# Side chains at the interface: a minibinder for a DUF302 protein

The target is a DUF302 domain-containing protein from Pseudomonadota, and the starting design is a 78-residue minibinder.

Target sequence: METHPSHYDFPTTVERLLAAFKDKGMTIFARIDHAEAARNAGLAMPPTQVLIYGNPKGGTPLMLAAPSVALDLPLRVLVRNDGQGSTWVSFHTAAELESAHPLPAGSAAPLVVAQRLILDTVGAQGAPG

Starting binder: MSERERRVEELRRRSAGYFVQKRIMRQQRAIARARYGGEALEAAFRNIEEIEREFFAALAEYEGLTEEEEELLLELAA

Predicted starting complex, target first:
Amino acid sequence: METHPSHYDFPTTVERLLAAFKDKGMTIFARIDHAEAARNAGLAMPPTQVLIYGNPKGGTPLMLAAPSVALDLPLRVLVRNDGQGSTWVSFHTAAELESAHPLPAGSAAPLVVAQRLILDTVGAQGAPG
Amino acid sequence: MSERERRVEELRRRSAGYFVQKRIMRQQRAIARARYGGEALEAAFRNIEEIEREFFAALAEYEGLTEEEEELLLELAA
């Protein structure tokens, strides 16, 4: 699992990720708001959401190659505030998915594109490289 | 085994998913032929070709393939 800081606050990080996924033609299957669920249960926690996203064009061949992959698709990204003003993103890597299932080497390569999109979206450089 | 033969063997192992993906897409073409005709079939084939190109590009980036390795992989999978 990788965890990275976002250059943006929590609501902006979520908004940017949703826009980036949609711009790349991905589907947003669900948004799970854990802080809202906690409030509804009479408890409190920092802002915490899971975005469930994917692209059947990439995911379907994976599931056809190894049906058990369907347990781990669509992909998920965790966005959370640490309670001190910093926002973090976490996700399971393509390599983890590939190793957890009977997939030939390189099968999960399309998922790396999505993970790099997450990093680019939240870790954008302030200066030209 | 020569150094070149070793590199080809490693490329095939690193890219095994590409060969499986091509087999799967060949099966998807067969399904499309049975299901569609005319413009719908042409659209299905263009979609499958795009999926194949996107997969190859992602694999090449993920594995850090050189242009020479990309060309060799395409030849091996032909």

The binder rests two helices against the target. On helix 1, G17 forms a backbone hydrogen bond with target A105, V20 lies against target P104, and I24 and M25 meet a patch formed by target P61, L64 and A65. On helix 2, N47 and I51 contact target K57, while F55, A58, L59 and Y62 follow the target from G106 to V112. Binder E61 makes a salt bridge with target R116.

All structures and binding changes here are computed, and none is measured. Substitutions are always in the binder. Each candidate is made from the best design so far, called the reference, and its substitutions carry forward only if it replaces that design.

## 1. R35E and Y62V

Binder R35 has no steady target contact, while Y62 rests on target A109 and V112. Following these substitutions, the target is predicted to be bound less well than by the reference. The candidate has no reliable pose, so the effects of the charge reversal and the lost ring cannot be separated.

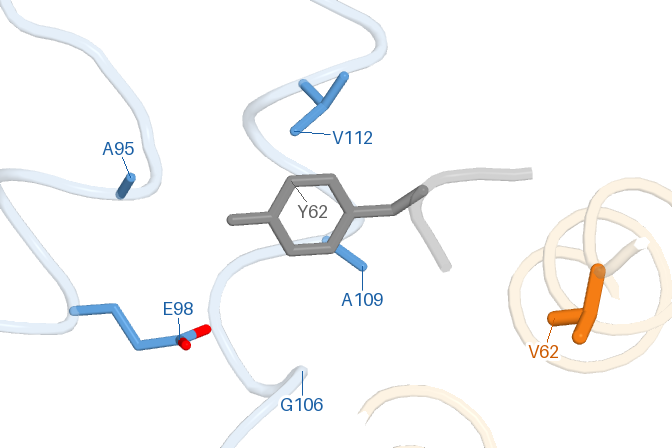
Y62V, overlaid on the reference pose near target A109 and V112, with the old side chain gray, the new one orange and target residues blue. These views use one predicted model apiece and draw its polar contacts as dashes; some don't hold up in repeat predictions, and the text doesn't count them.

## 2. G17N and E61I

Binder G17 hydrogen-bonds to the backbone of target A105, and E61 pairs with target R116. The modelled variant engages the target less strongly than the reference. Its placement is uncertain. Isoleucine cannot form a salt bridge, and asparagine may crowd the close approach between backbones.

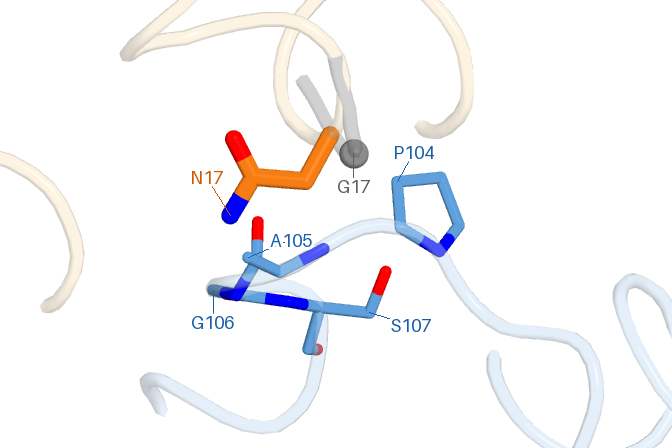
G17N beside target P104, A105, G106 and S107.

## 3. Q21L, Y62V and E63Q

Binder Q21 has no steady contact, Y62 lies on target A109 and V112, and E63 grazes target G106. After these substitutions, predicted affinity is much higher, and this candidate becomes the reference.

L21 now packs against target P61, while V62 and Q63 keep their predecessors' contacts. Leucine against a nonpolar proline ring is a plausible source of the gain, though it is not tested alone. Y62V also appears in the weaker candidate 1, so its accompanying substitutions evidently matter.

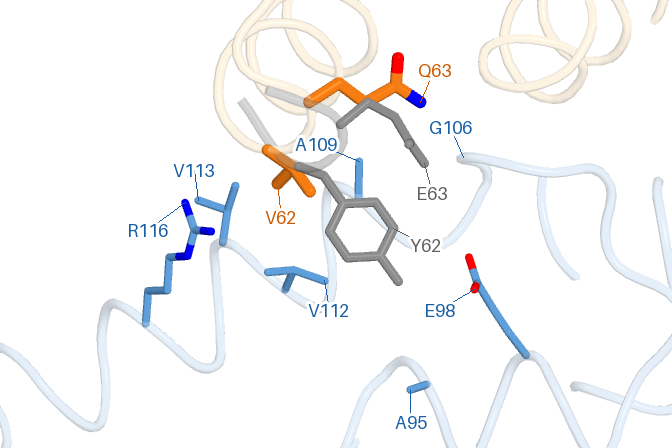
Y62V and E63Q near target G106, A109 and V112.

## 4. S15A and N47E

Binder S15 brushes target A105, and N47 hydrogen-bonds to target K57. Set against the reference, this variant is a stronger predicted binder and takes its place.

E47 forms a salt bridge with the lysine, while A15 remains marginal. Charge pairing probably helps, although alanine may also contribute by stabilizing helix 1.

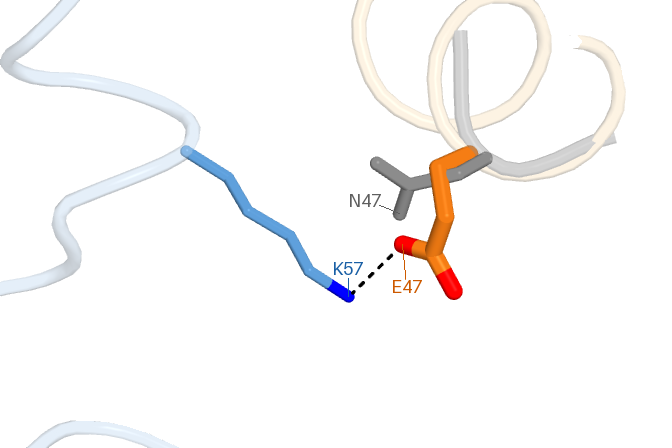
N47E beside target K57.

## 5. I24F and E50A

Binder I24 packs against target L64 and A65, and E50 lightly touches target K57. The prediction is greatly impaired binding. F24 reaches the same partners, but binder M25 loses target P61 and A50 has no steady contact. The ring may displace its helix, and removing an acid near the lysine could add to the cost.

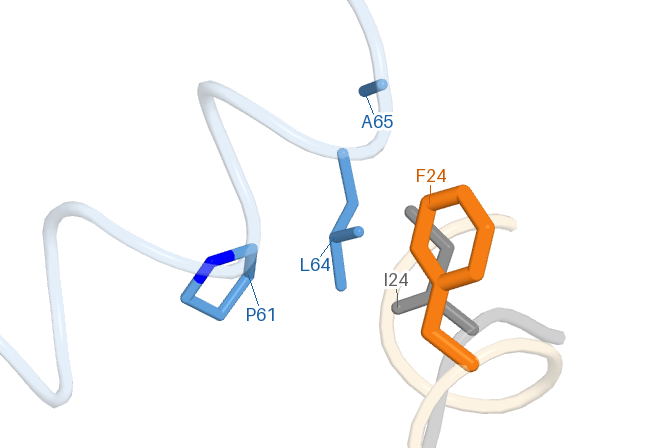
I24F beside target P61, L64 and A65.

## 6. A15M, F55M and Q63N

Binder F55 covers target S107 and P110, while A15 and Q63 graze target A105 and G106, respectively. With these substitutions, the target is expected to be bound far less well. No dependable pose emerges. Flexible methionine may be a poor replacement for a flat ring against proline, though the other changes could also be responsible.

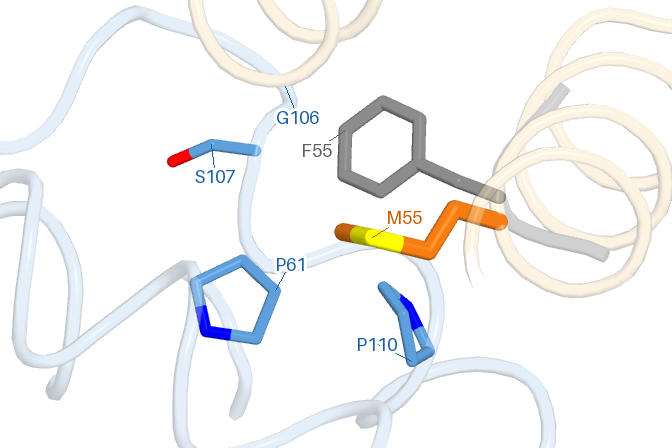
F55M near target S107 and P110.

## 7. R14Q, Q28F and E47A

Binder R14 skims target A105 and G106, Q28 skims target L64, and E47 pairs with target K57. In the prediction, the variant engages the target much less strongly and cannot be placed reliably. Alanine removes the charge needed for the salt bridge, a likely contributor.

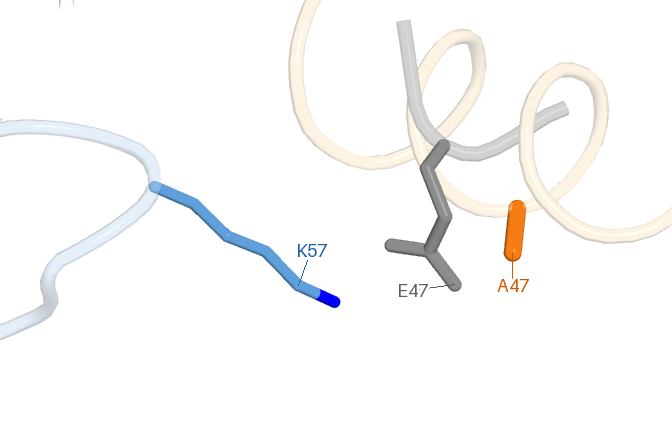
E47A, overlaid on the reference pose beside target K57.

## 8. R13H, L59E and V62K

Binder R13 just reaches target A105. L59 lies on target G106 and A109, and V62 on target A109 and V112. After the substitutions, computed affinity is much lower. The pose is unresolved, but both helix 2 changes bring charges to a nonpolar surface, where shedding their water would be costly.

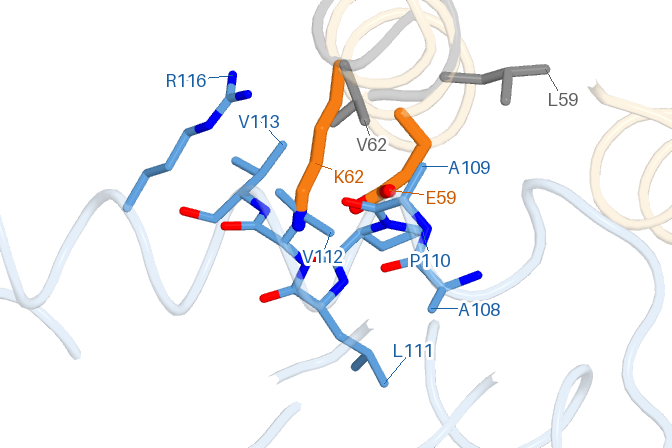
V62K and L59E, overlaid on the reference pose near target A109 and V112.

## 9. A16M and E47A

In the reference, binder A16 makes a backbone hydrogen bond with target A105, and E47 pairs with target K57. This variant is a far weaker predicted binder, with no settled pose. E47A recurs from candidate 7, strengthening the case for the salt bridge, although methionine could also crowd the target loop.

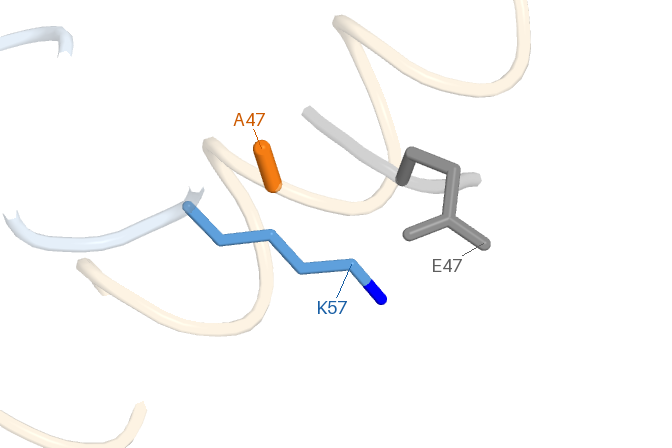
E47A, superimposed on the reference pose next to target K57.

## 10. A15V, Q28L and E50L

Binder A15, Q28 and E50 lightly touch target A105, L64 and K57, respectively. The computed result is impaired binding. L28 now packs against target L64, V15 stays marginal and L50 has no steady contact. Any benefit from the added packing may be outweighed by losing the acid or by valine's poorer helix propensity.

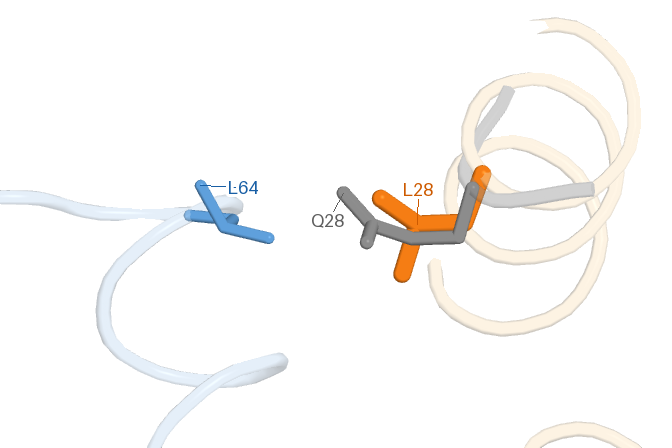
Q28L beside target L64.

## 11. G17A, M25L and V62A

Binder G17 bonds to target A105, M25 rests on target P61, and V62 meets target A109 and V112. Following these substitutions, the target is predicted to be bound less well.

A17 keeps the hydrogen bond and adds contacts with target P104, G106 and S107. A62 retains its partners, and binder E61 gains target V113, but L25 loses steady contact. The added contacts do not compensate, perhaps because leucine lacks methionine's reach toward the proline.

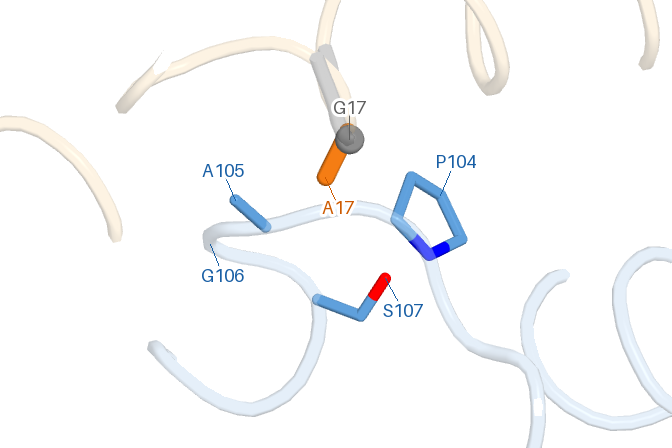
G17A against target P104, A105, G106 and S107.

## 12. L21Y and I24M

Binder L21 packs against target P61, and I24 against target L64 and A65. The modelled variant engages the target far less strongly. Both new residues keep the same partners, so the contacts do not explain the loss. Side-chain shape may matter here.

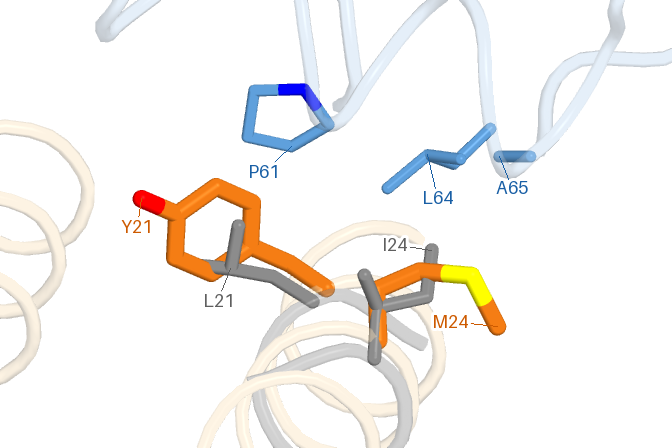
I24M and L21Y near target P61, L64 and A65.

## 13. I51E, A58D and L59Y

Binder I51 lies along target K57, A58 meets target A109 and P110, and L59 meets target G106 and A109. After these substitutions, predicted affinity is much lower.

All keep their partners, with E51 adding target P61 and D58 adding target V113, but binder A16 loses its hydrogen bond. E51 forms no salt bridge with the lysine. Pressing acids against nonpolar groups is probably costly, and the larger tyrosine may shift the fit.

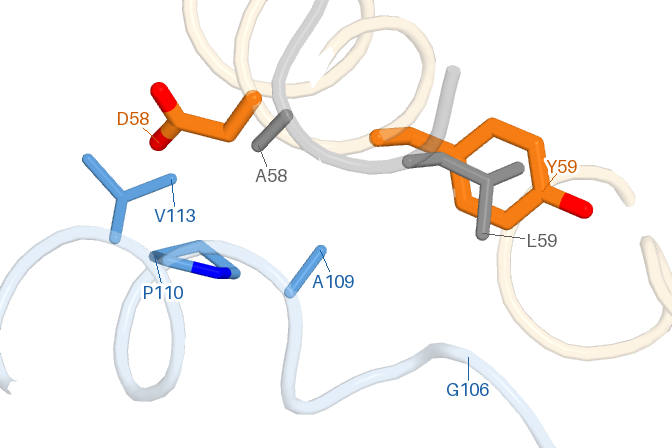
A58D and L59Y near target G106, A109, P110 and V113.

## 14. R14K and Q28D

Binder R14 grazes target A105 and G106, and Q28 grazes target L64. Against the reference, the variant is a much weaker predicted binder and lacks a reliable pose. Such faint contacts do not explain so large a loss, though aspartate is generally unfavorable within a helix.

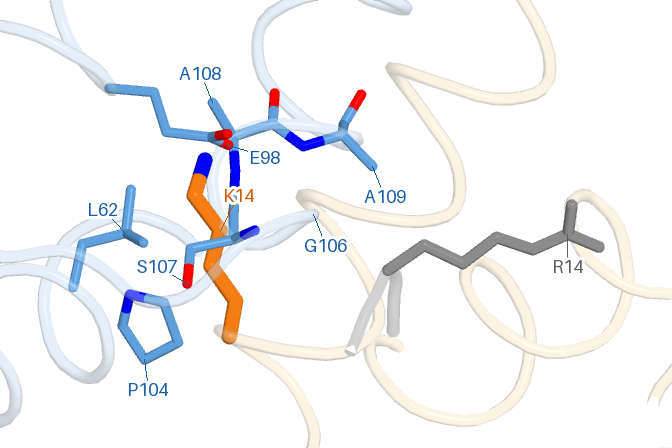
R14K, overlaid on the reference pose near target P104, G106 and S107.

## 15. E47H, E50L and F55L

Binder E47 pairs with target K57, E50 brushes the same lysine, and F55 covers target S107 and P110. The prediction is severely impaired binding, with no trustworthy placement. Two acids near the lysine disappear along with the aromatic ring, and either loss could weaken the hold of helix 2.

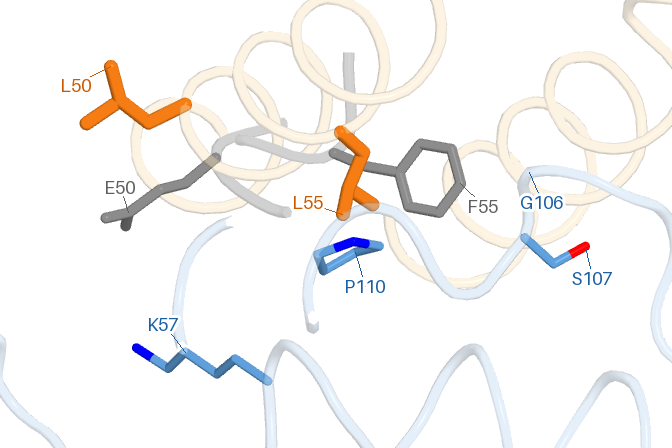
F55L and E50L near target K57, S107 and P110.

## 16. E47K, I51D and E61W

Binder E47 and E61 form salt bridges with target K57 and R116, respectively, and I51 packs along that lysine. With these substitutions, the target is expected to be bound far less well.

K47 has no steady contact, while D51 and W61 lie against the lysine and arginine. Binder E54 picks up a salt bridge with target K57, but binder M25, A58 and L59 lose target P61, P110 and A109, respectively. The new bridge apparently cannot offset the lost bridges and looser packing.

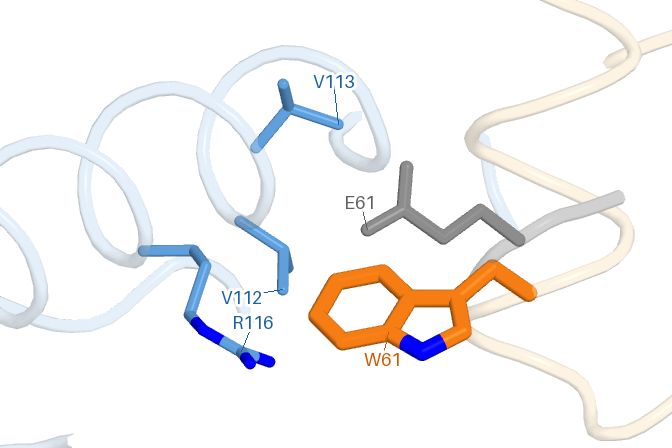
E61W near target V112, V113 and R116.

## 17. A15S, R23A and V62Y

Binder A15 skims target A105, R23 has no steady contact, and V62 rests on target A109 and V112. The modelled variant engages the target much less strongly.

The substituted positions keep their contact patterns, but binder A16 loses its hydrogen bond and L59 loses target A109. Positions 15 and 62 revert to their starting residues, so the earlier changes there may have helped seat the binder, although R23A clouds the comparison.

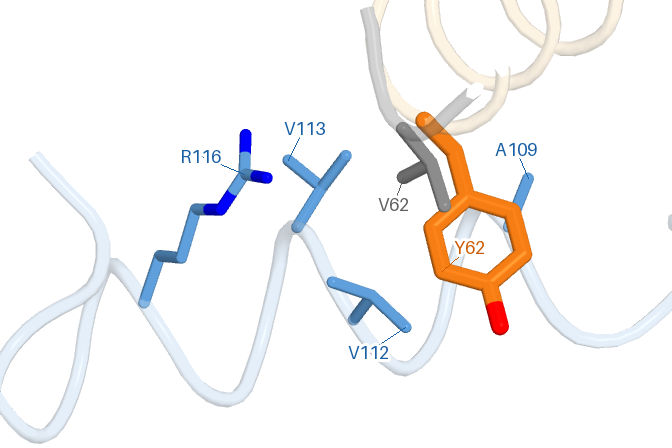
V62Y near target A109 and V112.

## 18. G17T, I24T and E47Q

Binder G17 bonds to target A105, I24 packs against target L64 and A65, and E47 pairs with target K57. After these substitutions, computed affinity is much lower and the pose is uncertain. Branching beside the loop, polarity at the nonpolar patch and loss of charge are all plausible causes.

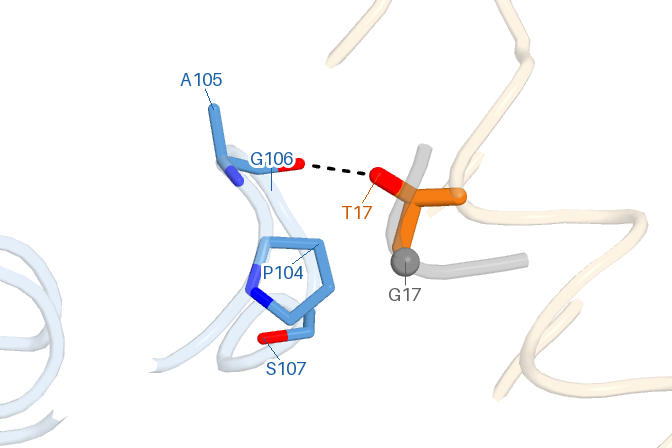
G17T beside target P104, A105, G106 and S107.

## 19. R14Q, G17I and A58W

Binder R14 brushes target A105 and G106, G17 bonds to target A105, and A58 sits against target A109 and P110. This variant is a far weaker predicted binder, without a dependable pose. Large side chains replace very small ones at close contacts, probably holding the surfaces apart.

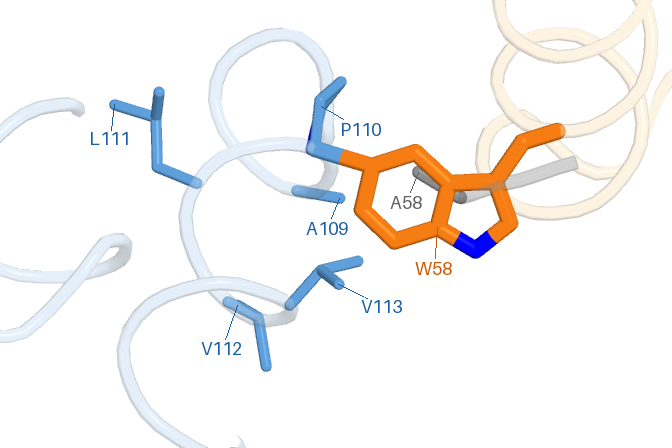
A58W near target A109, P110 and V113.

## What the target wants from a binder

The best design is candidate 4, carrying S15A, Q21L, N47E, Y62V and E63Q. It is predicted to bind far better than the starting design, with a confidently modelled interface.

Final binder: MSERERRVEELRRRAAGYFVLKRIMRQQRAIARARYGGEALEAAFREIEEIEREFFAALAEVQGLTEEEEELLLELAA

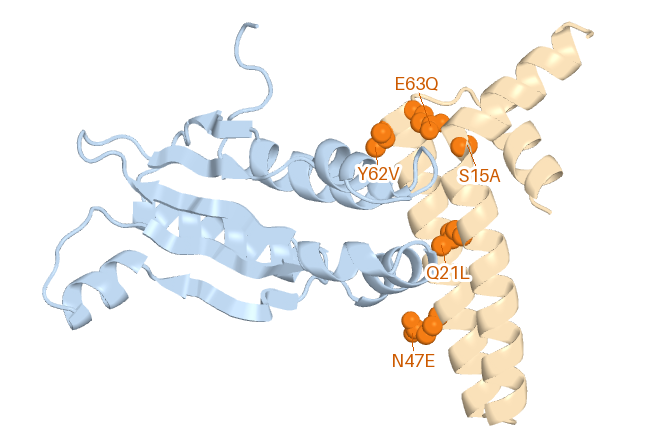
The final complex, with the target pale blue, the binder pale orange and side chains that differ from the start as orange spheres.

Because every candidate combines substitutions, preferences at individual positions remain inferences. On binder helix 1, the predictions favor small A16 and G17, whose backbones bond to target A105. Nonpolar side chains follow: V20 against target P104, L21 and M25 against target P61, and I24 against target L64 and A65.

On helix 2, they favor glutamates at 47 and 61 to pair with target K57 and R116, and nonpolar I51 along the lysine. Aromatic F55, small A58 and aliphatic L59 and V62 cover the target from G106 to V112.

The predictions disfavor bulk at binder positions 16, 17 and 58, aromatic rings at 21 and 24, charges at 51, 58, 59 and 62, and removal of the acids at 47, 50 and 61. Added contacts alone do not ensure better predicted binding, especially when existing packing or hydrogen bonds are lost.